# Swaps in a nanobody against FliS

The target is the flagellar secretion chaperone FliS from Bacillota: MVQSGANAYMNNSVSTASPQELTLMLYNGAIKFANQGLVELDNKNIEKVNNNLMRVQDIISEFRITLNRDVPIAKEMDKLYEYMIWRLTEANMSKDKAMVEEVIEMLRELRDTWKEAMKLAKTGNKPASGE

The starting nanobody, numbered sequentially and not by an antibody scheme, is: QVQLQESGGGLVQAGGSLRLSCAASAALSSFLSVGWYRQAPGKERAAAAAATFGGTTRAADSVKGRFTISRDNAKNTVYLQMNSLKPEDTAVYYCAAFDILADFKRYWGQGTQVTVSS

In silico complex, binder last:
Amino acid sequence: MVQSGANAYMNNSVSTASPQELTLMLYNGAIKFANQGLVELDNKNIEKVNNNLMRVQDIISEFRITLNRDVPIAKEMDKLYEYMIWRLTEANMSKDKAMVEEVIEMLRELRDTWKEAMKLAKTGNKPASGE
Amino acid sequence: QVQLQESGGGLVQAGGSLRLSCAASAALSSFLSVGWYRQAPGKERAAAAAATFGGTTRAADSVKGRFTISRDNAKNTVYLQMNSLKPEDTAVYYCAAFDILADFKRYWGQGTQVTVSS
């Protein structure tokens, strides 16, 4: 396996990935770091807990920057992102696994909602105006 | 390690304009987003404007219509055009870039001071 091509491929992956795929990568990355935070809570490694939870917050902040705020669902998603950033600060201060688990569940729900929205846009279906 | 270097800050009268530049040591196409944050005295650092890889731009409500972000991929440079400046725009302005493929790392510049006098 050629290792030198991996870095070039990764850069090209950003260039070739759809905006929807990049959003899914962000969700999955945030979930990854949050789960790593849980592992380090079990390991009692305070430094790694802090680092992992801050990485989750960094990714959520990128959601807020990249969010298309012209669509109605974006306002609801941004409120949830703001809550999650706050909750992760609380979790990091208290070292509380349940707070991290709450955020993981929210991230998974948002990811799944995003996947469903992608399906609806892809099929051309739009909900009737009565929702 | 990506390096970002801001320039173009300075002192300007209210109502004036300023253009900030941010030179990146890597291709801008390798970042999911590039943007400008600012930190006013006694306040937290906050996003001012951002551009995604796909070309979508965002601006904070407080600067919408006055600040325009752009980039020159050939020069690996991000710009912030700031028009109709107000004293409340006084802050240290930071360039930032987010690299999803570098394990979701965000890079920061060292900042450039913008001061808007009344």
């Amino acid at each position: 396996m050629v290792q030198s091509g991996a870095n070039a491929y990764m850069n090209n992956s950003v260039s070739t990935a759809s905006p929807q795929e990049l959003t899914l990568m962000l969700y999955n990355g945030a979930i990854k770091f949050a789960n790593q935070g849980l592992v380090e809570l079990d390991n009692k490694n305070i430094e790694k807990v802090n680092n992992n939870l801050m990485r989750v917050q960094d990714i959520i902040s990128e959601f807020r920057i990249t969010l298309n705020r012209d669509v109605p669902i974006a306002k609801e998603m941004d409120k949830l992102y703001e809550y999650m950033i706050w909750r992760l600060t609380e979790a990091n201060m208290s070292k509380d696994k349940a707070m991290v688990e709450e955020v993981i569940e929210m991230l998974r729900e948002l990811r799944d909602t995003w996947k469903e929205a992608m399906k609806l846009a892809k099929t051309g279906n739009k909900p009737a105006s009565g929702e | 390690q990506v390096q970002l270097q801001e320039s173009g800050g300075g002192l300007v009268q209210a109502g004036g304009s300023l253009r900030l530049s941010c030179a990146a040591s890597a291709a801008l196409s390798s970042f999911l987003s590039v943007g400008w944050y600012r930190q006013a005295p006694g306040k937290e650092r906050a996003a001012a404007a951002a551009a995604t890889f796909g070309g979508t731009t965002r601006a904070a409500d407080s600067v919408k219509g006055r600040f325009t972000i752009s980039r020159d991929n050939a020069k690996n440079t991000v710009y912030l055009q700031m028009n109709s400046l107000k004293p409340e725009d006084t802050a240290v302005y930071y360039c930032a870039a987010f690299d999803i493929l570098a394990d979701f790392k965000r890079y920061w510049g060292q900042g450039t001071q913008v001061t808007v006098s009344s």

Every structure and outcome here is a computed prediction, and none rests on measurement.

1. Q: Binder Phe104 in CDR3 rests against target Met25, Leu26, Gly29, Phe33 and Ile59. How does p.Phe104Ser compare with the starting parent sequence?
A: It scores far below, and the swap is dropped. No reliable bound arrangement emerges, probably because a small, polar serine cannot fill this hydrophobic patch on the target's helices.

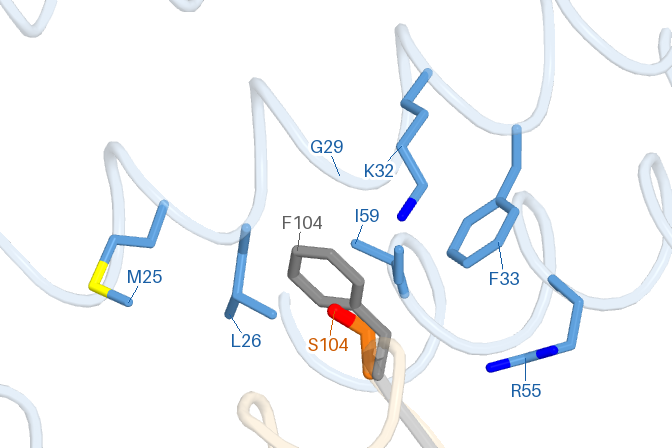
The p.Phe104Ser site, with the old side chain gray, the new one orange, and target residues including Met25, Leu26, Phe33 and Ile59 blue. Throughout, dashed lines are the polar contacts of just the one model drawn; only those that persist from model to model count as bonds in the text.

2. Q: Binder Arg58 in CDR2 hydrogen-bonds to target Asn68 and the Leu67 backbone, while Asp103 in CDR3 forms salt bridges with target Lys32 and Arg55. What does p.Arg58Thr + p.Asp103Tyr do?
A: Computed binding goes down sharply, so the parent sequence stays. The binder cannot be placed with confidence. Losing polar contacts at either site could be responsible.

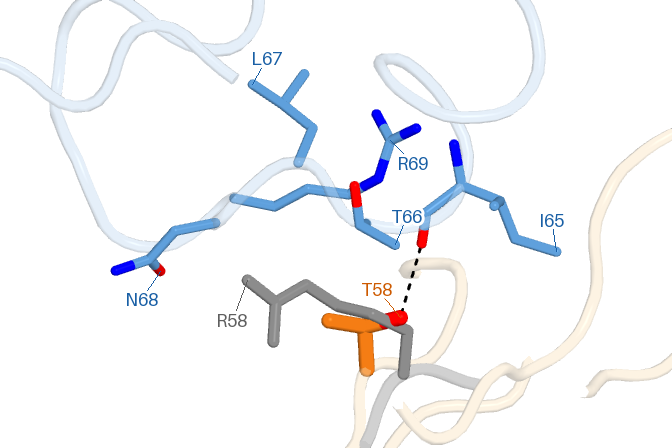
The p.Arg58Thr swap beside target Thr66, Leu67 and Asn68.

3. Q: Binder Gly54 in CDR2 has no consistent contact with the target. What is the effect of p.Gly54Asp?
A: The predicted effect is positive, and this design becomes the parent sequence. Asp54 has no steady partner either, although binder Arg58 now touches target Thr66 and hydrogen-bonds to its backbone. The benefit may be indirect, through the shape of CDR2.

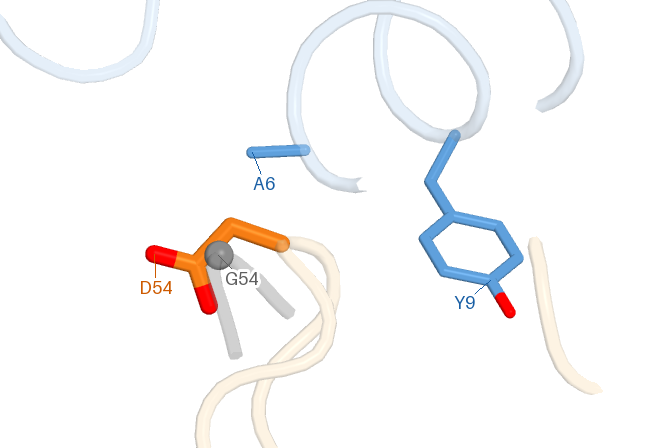
The p.Gly54Asp swap, shown with target Ala6 and Tyr9.

4. Q: In CDR2, Phe53 lies against target Leu22, and binder Arg58 hydrogen-bonds to the target backbone at Thr66 and Leu67. How does p.Phe53Ile + p.Arg58Gly fare?
A: This design is expected to be a much weaker binder and is set aside. It yields no dependable complex. Both designs that replace Arg58 fall this far, which suggests that its long, hydrogen-bonding side chain matters, though neither changes it alone.

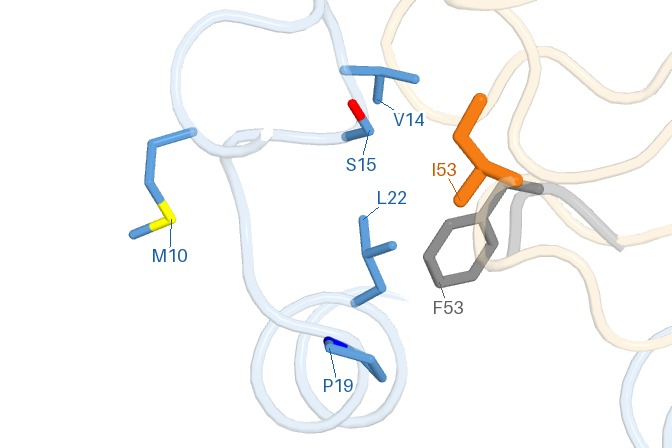
The p.Phe53Ile swap near target Val14, Pro19 and Leu22.

5. Q: Ser29 in CDR1 grazes target Ser13 and Val14, and Thr52 in CDR2 sits against target Thr66. What follows from p.Ser29Met + p.Thr52Tyr?
A: The pair is predicted to be deleterious and is not kept. Met29 only brushes target Asn11, and Tyr52 still meets Thr66. The extra bulk seems to add little, but the contacts do not explain the decline.

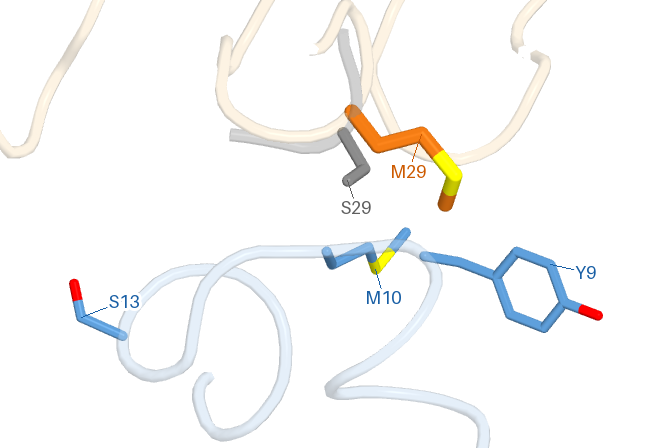
The p.Ser29Met swap with target Tyr9, Met10 and Ser13.

6. Q: Binder Ser29 skims target Ser13 and Val14, while Phe98 in CDR3 presses on target Leu26 and Glu62. Where does p.Ser29Arg + p.Phe98Thr land?
A: It scores below the parent sequence, which is retained. Arg29 grazes Val14, and Thr98 hydrogen-bonds to Glu62 but leaves Leu26. Binder Ile100 also loses Leu26, and binder Phe104 loses target Phe33 and Arg55. Removing the ring plausibly loosens CDR3, although Arg29 may contribute.

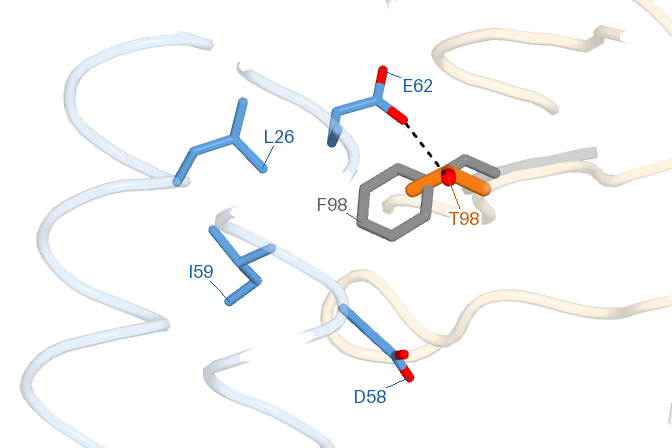
The p.Phe98Thr swap among target Leu26, Asp58, Ile59 and Glu62.

7. Q: Leu101 in CDR3 contacts target Val14. What happens with p.Leu101Gly?
A: Computed binding is about unchanged, and the parent sequence stands. Gly101 makes only glancing contact with target Met10 and Val14, while binder Ser30 gains target Asn11. The leucine side chain appears dispensable.

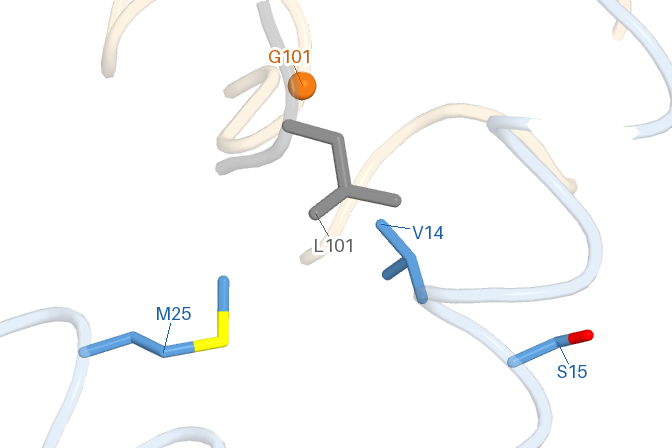
The p.Leu101Gly swap near target Val14, Ser15 and Met25.

8. Q: Ser33 in CDR1 hydrogen-bonds to target Glu62. How does p.Ser33Thr compare?
A: Computed binding goes up, and Thr33 joins Asp54 in the parent sequence. The hydrogen bond persists, and binder Arg106 gains packing and a salt bridge with target Asp58. Threonine keeps the hydroxyl, and its branched side chain may hold that group more steadily.

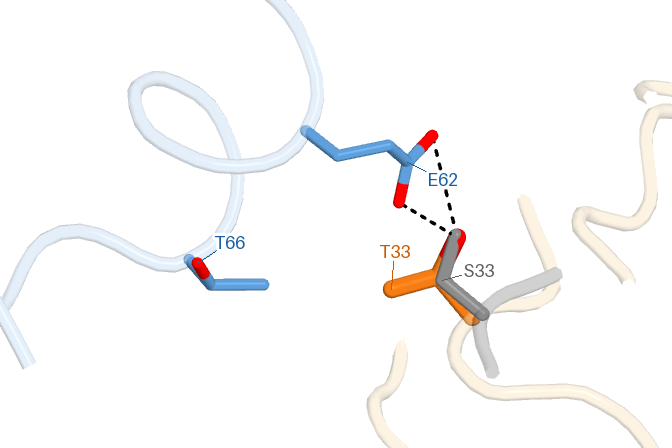
The p.Ser33Thr swap beside target Glu62 and Thr66.

9. Q: Lys105 in CDR3 only just reaches target Arg55. What is predicted for p.Lys105Arg?
A: The swap is predicted to be neutral and is not adopted. Arg105 has the same marginal contact, so trading one positive side chain for another probably alters little here.

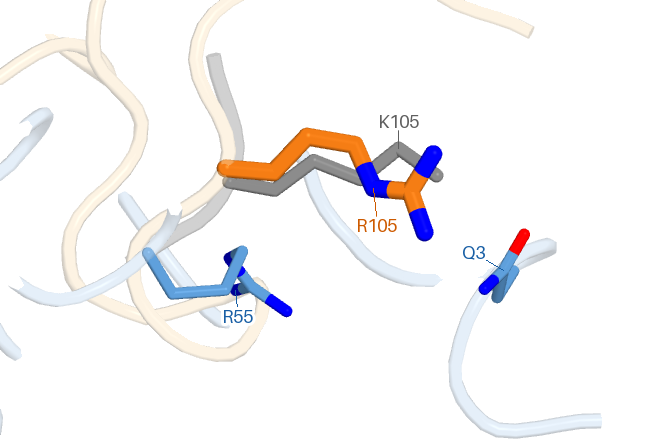
The p.Lys105Arg swap with target Gln3 and Arg55.

10. Q: Phe31 in CDR1 lightly touches target Val14. What does p.Phe31Pro do?
A: Its predicted effect is negative, so Phe31 stays. Pro31 has no lasting target contact, although binder Ser30 gains target Val14 and binder Phe98 gains target Ile59. The contacts offer no clear explanation; proline may constrain the loop unfavorably.

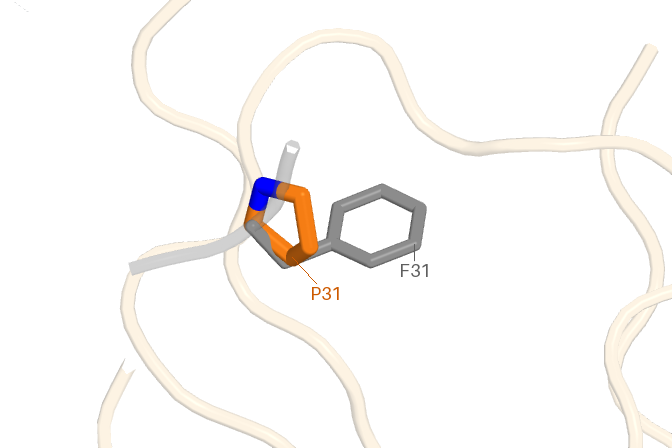
The p.Phe31Pro swap, with no target residue close enough to draw.

11. Q: Arg106 in CDR3 forms salt bridges with target Asp58 and Glu62 and hydrogen-bonds to the Asp58 backbone. How does p.Arg106Glu fare?
A: The design scores far below the parent sequence and is discarded. Its position on the target becomes uncertain. Reversing the charge probably replaces attraction to these acidic residues with repulsion.

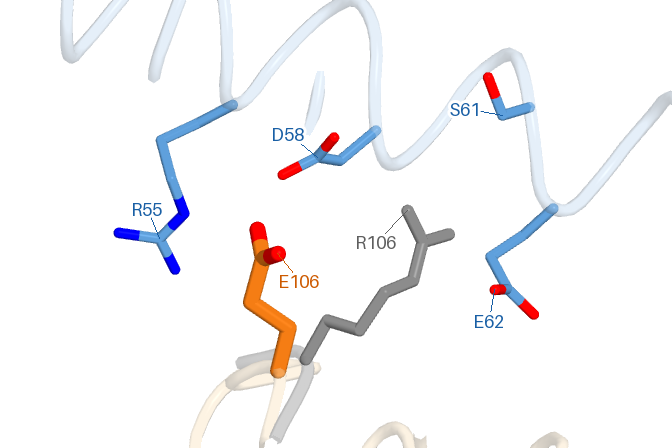
The p.Arg106Glu variant laid onto the earlier design's pose, with target Arg55, Asp58, Ser61 and Glu62.

12. Q: Binder Phe53 now lies against target Val14, Ser15 and Leu22. What is the effect of p.Phe53Ser?
A: It scores about level with the parent sequence, which keeps Phe53. Ser53 merely brushes Val14 and Leu22, so the ring seems to contribute little. This also points to the loss of binder Arg58 as the likelier problem in design 4.

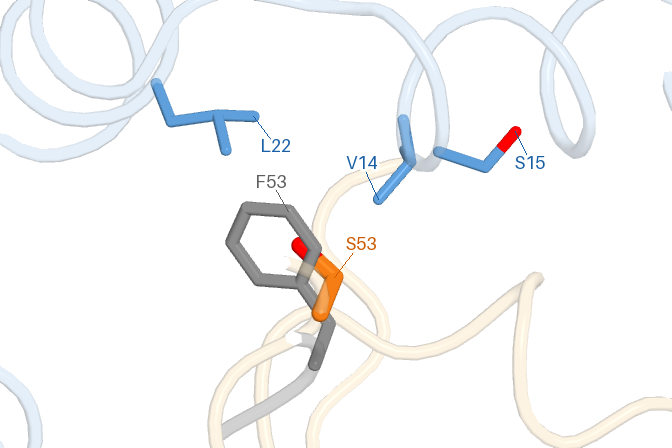
The p.Phe53Ser swap beside target Val14, Ser15 and Leu22.

13. Q: Binder Ser29 makes faint contact with target Ser13, Val14 and Ser15. What follows from p.Ser29Gly?
A: Computed binding holds roughly steady, and the swap is not carried forward. Gly29 grazes target Met10 and Val14, suggesting a peripheral position that needs no side chain.

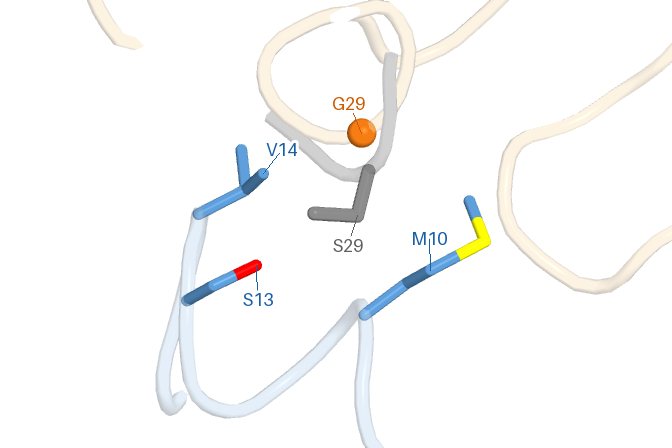
The p.Ser29Gly swap near target Met10, Ser13 and Val14.

14. Q: Binder Arg106 pairs its charge with target Asp58 and Glu62. How does p.Arg106Phe compare?
A: A weaker binder is expected, so Arg106 remains. The binder shifts, with Phe106 lying against target Asp58, Ser61 and Glu62 and making a backbone hydrogen bond to Asp58. The salt bridges are gone, and aromatic packing apparently cannot replace them, though it costs less than a negative charge.

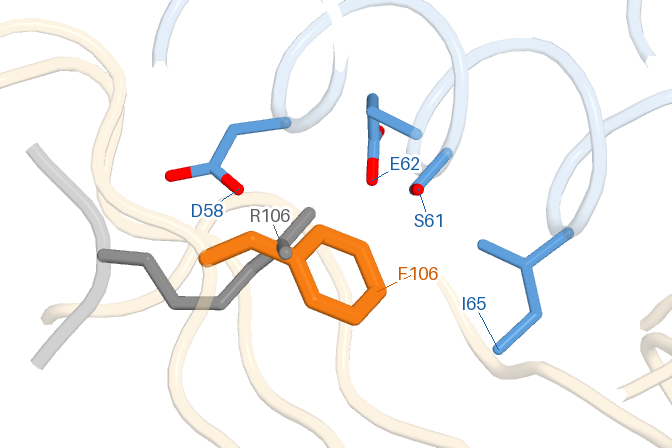
The p.Arg106Phe swap with target Asp58, Ser61, Glu62 and Ile65.

15. Q: Leu32 in CDR1 nestles against target Leu22 and Leu26. What happens with p.Leu32Ala?
A: The predicted effect is strongly negative, and the parent sequence is unchanged. Ala32 has no steady target contact, and binder Ile100 loses target Met25. Alanine is probably too short to cover this hydrophobic helix face.

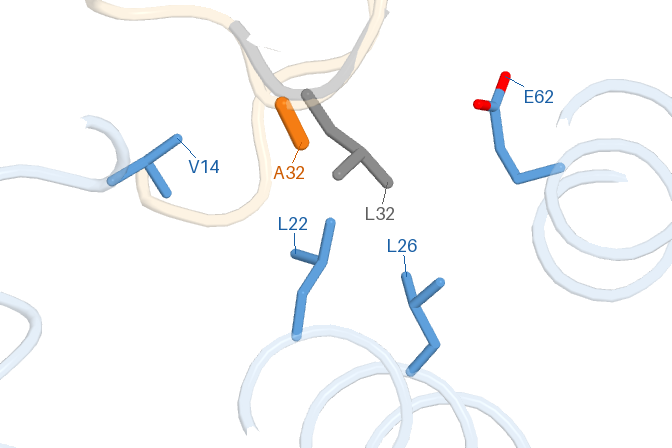
The p.Leu32Ala swap near target Val14, Leu22, Leu26 and Glu62.

16. Q: Ala27 in CDR1 has no regular target partner. Binder Asp103 forms a salt bridge with target Lys32, touches Phe33 and makes a backbone hydrogen bond to Arg55. Where does p.Ala27Phe + p.Asp103Ser land?
A: Computed binding goes down, and neither swap is kept. Phe27 finds no steady partner, and Ser103 retains only the backbone bond. Losing the salt bridge may outweigh new contacts made by binder Ser29 and Phe98, but an effect of Phe27 cannot be excluded.

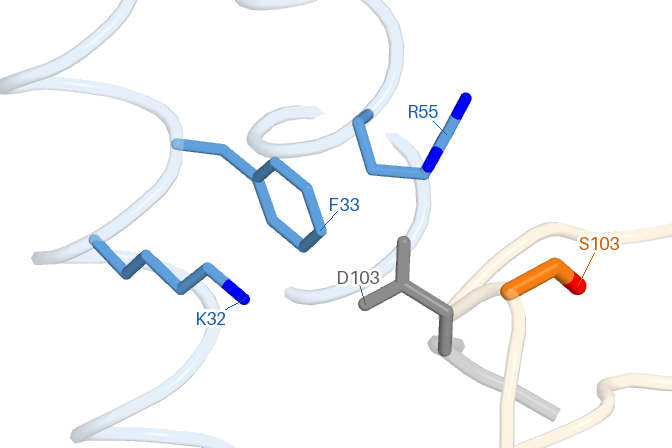
The p.Asp103Ser swap beside target Lys32, Phe33 and Arg55.

17. Q: Binder Leu32 contacts target Leu22 and Leu26, and binder Leu101 now touches target Asn12. What does p.Leu32Tyr + p.Leu101Gly do?
A: The pair is predicted to be beneficial, and both swaps enter the parent sequence. Tyr32 keeps both leucine contacts, Gly101 skims target Asn11 and Val14, and binder Phe53 trades target Ser15 for Pro19. Since p.Leu101Gly alone is neutral in design 7, better coverage by the larger tyrosine is a plausible cause, although the swaps may cooperate.

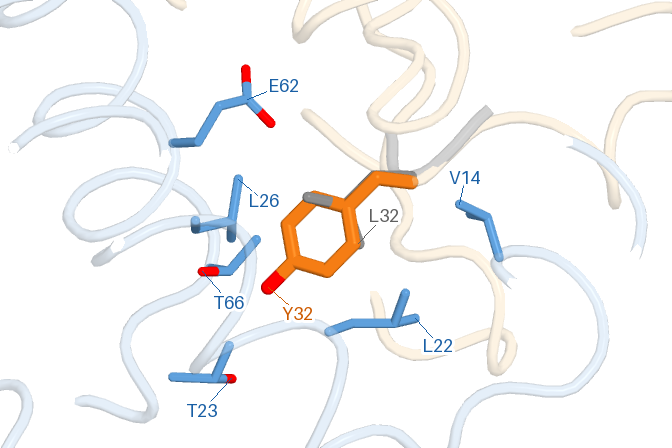
The p.Leu32Tyr swap among target Leu22, Thr23, Leu26 and Glu62.

The best design overall is design 17, which carries p.Leu32Tyr + p.Ser33Thr + p.Gly54Asp + p.Leu101Gly and is expected to be a far stronger binder than the starting nanobody. Its sequence is: QVQLQESGGGLVQAGGSLRLSCAASAALSSFYTVGWYRQAPGKERAAAAAATFDGTTRAADSVKGRFTISRDNAKNTVYLQMNSLKPEDTAVYYCAAFDIGADFKRYWGQGTQVTVSS

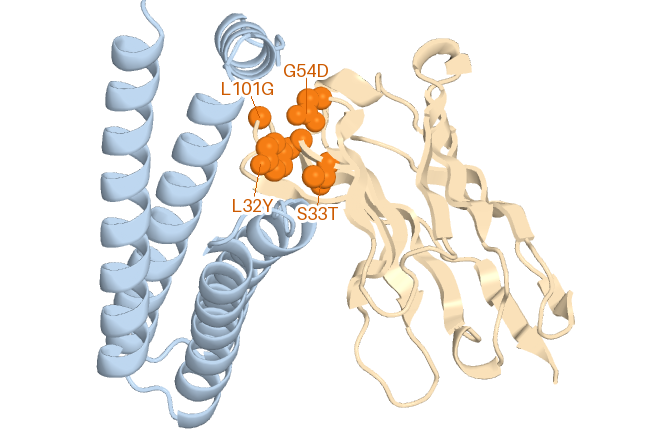
The whole final complex, with the target pale blue, the binder pale orange and side chains that differ from the start as orange spheres.

Against FliS, the predictions favor large hydrophobic or aromatic side chains over the helical surface formed by target Leu22, Met25, Leu26, Phe33 and Ile59. Binder Phe104 and a bulky residue at position 32 have the clearest support. Binder Phe98 and Ile100 share this surface, though the first is changed only in a pair and the second is untested.

Around that patch, the predictions favor matched charges and hydrogen bonds: binder Arg106 facing target Asp58 and Glu62, and binder Thr33 offering a hydroxyl to Glu62. Paired swaps also suggest keeping binder Asp103 opposite target Lys32 and binder Arg58 along the target backbone near Leu67. Binder Asp54 is favored despite having no steady contact.

Binder positions 29, 53, 101 and 105 each tolerate the single swap tried there. The changes to avoid, as modelled, are small side chains at binder positions 32 and 104, proline at 31, and removing or, above all, reversing the positive charge at 106.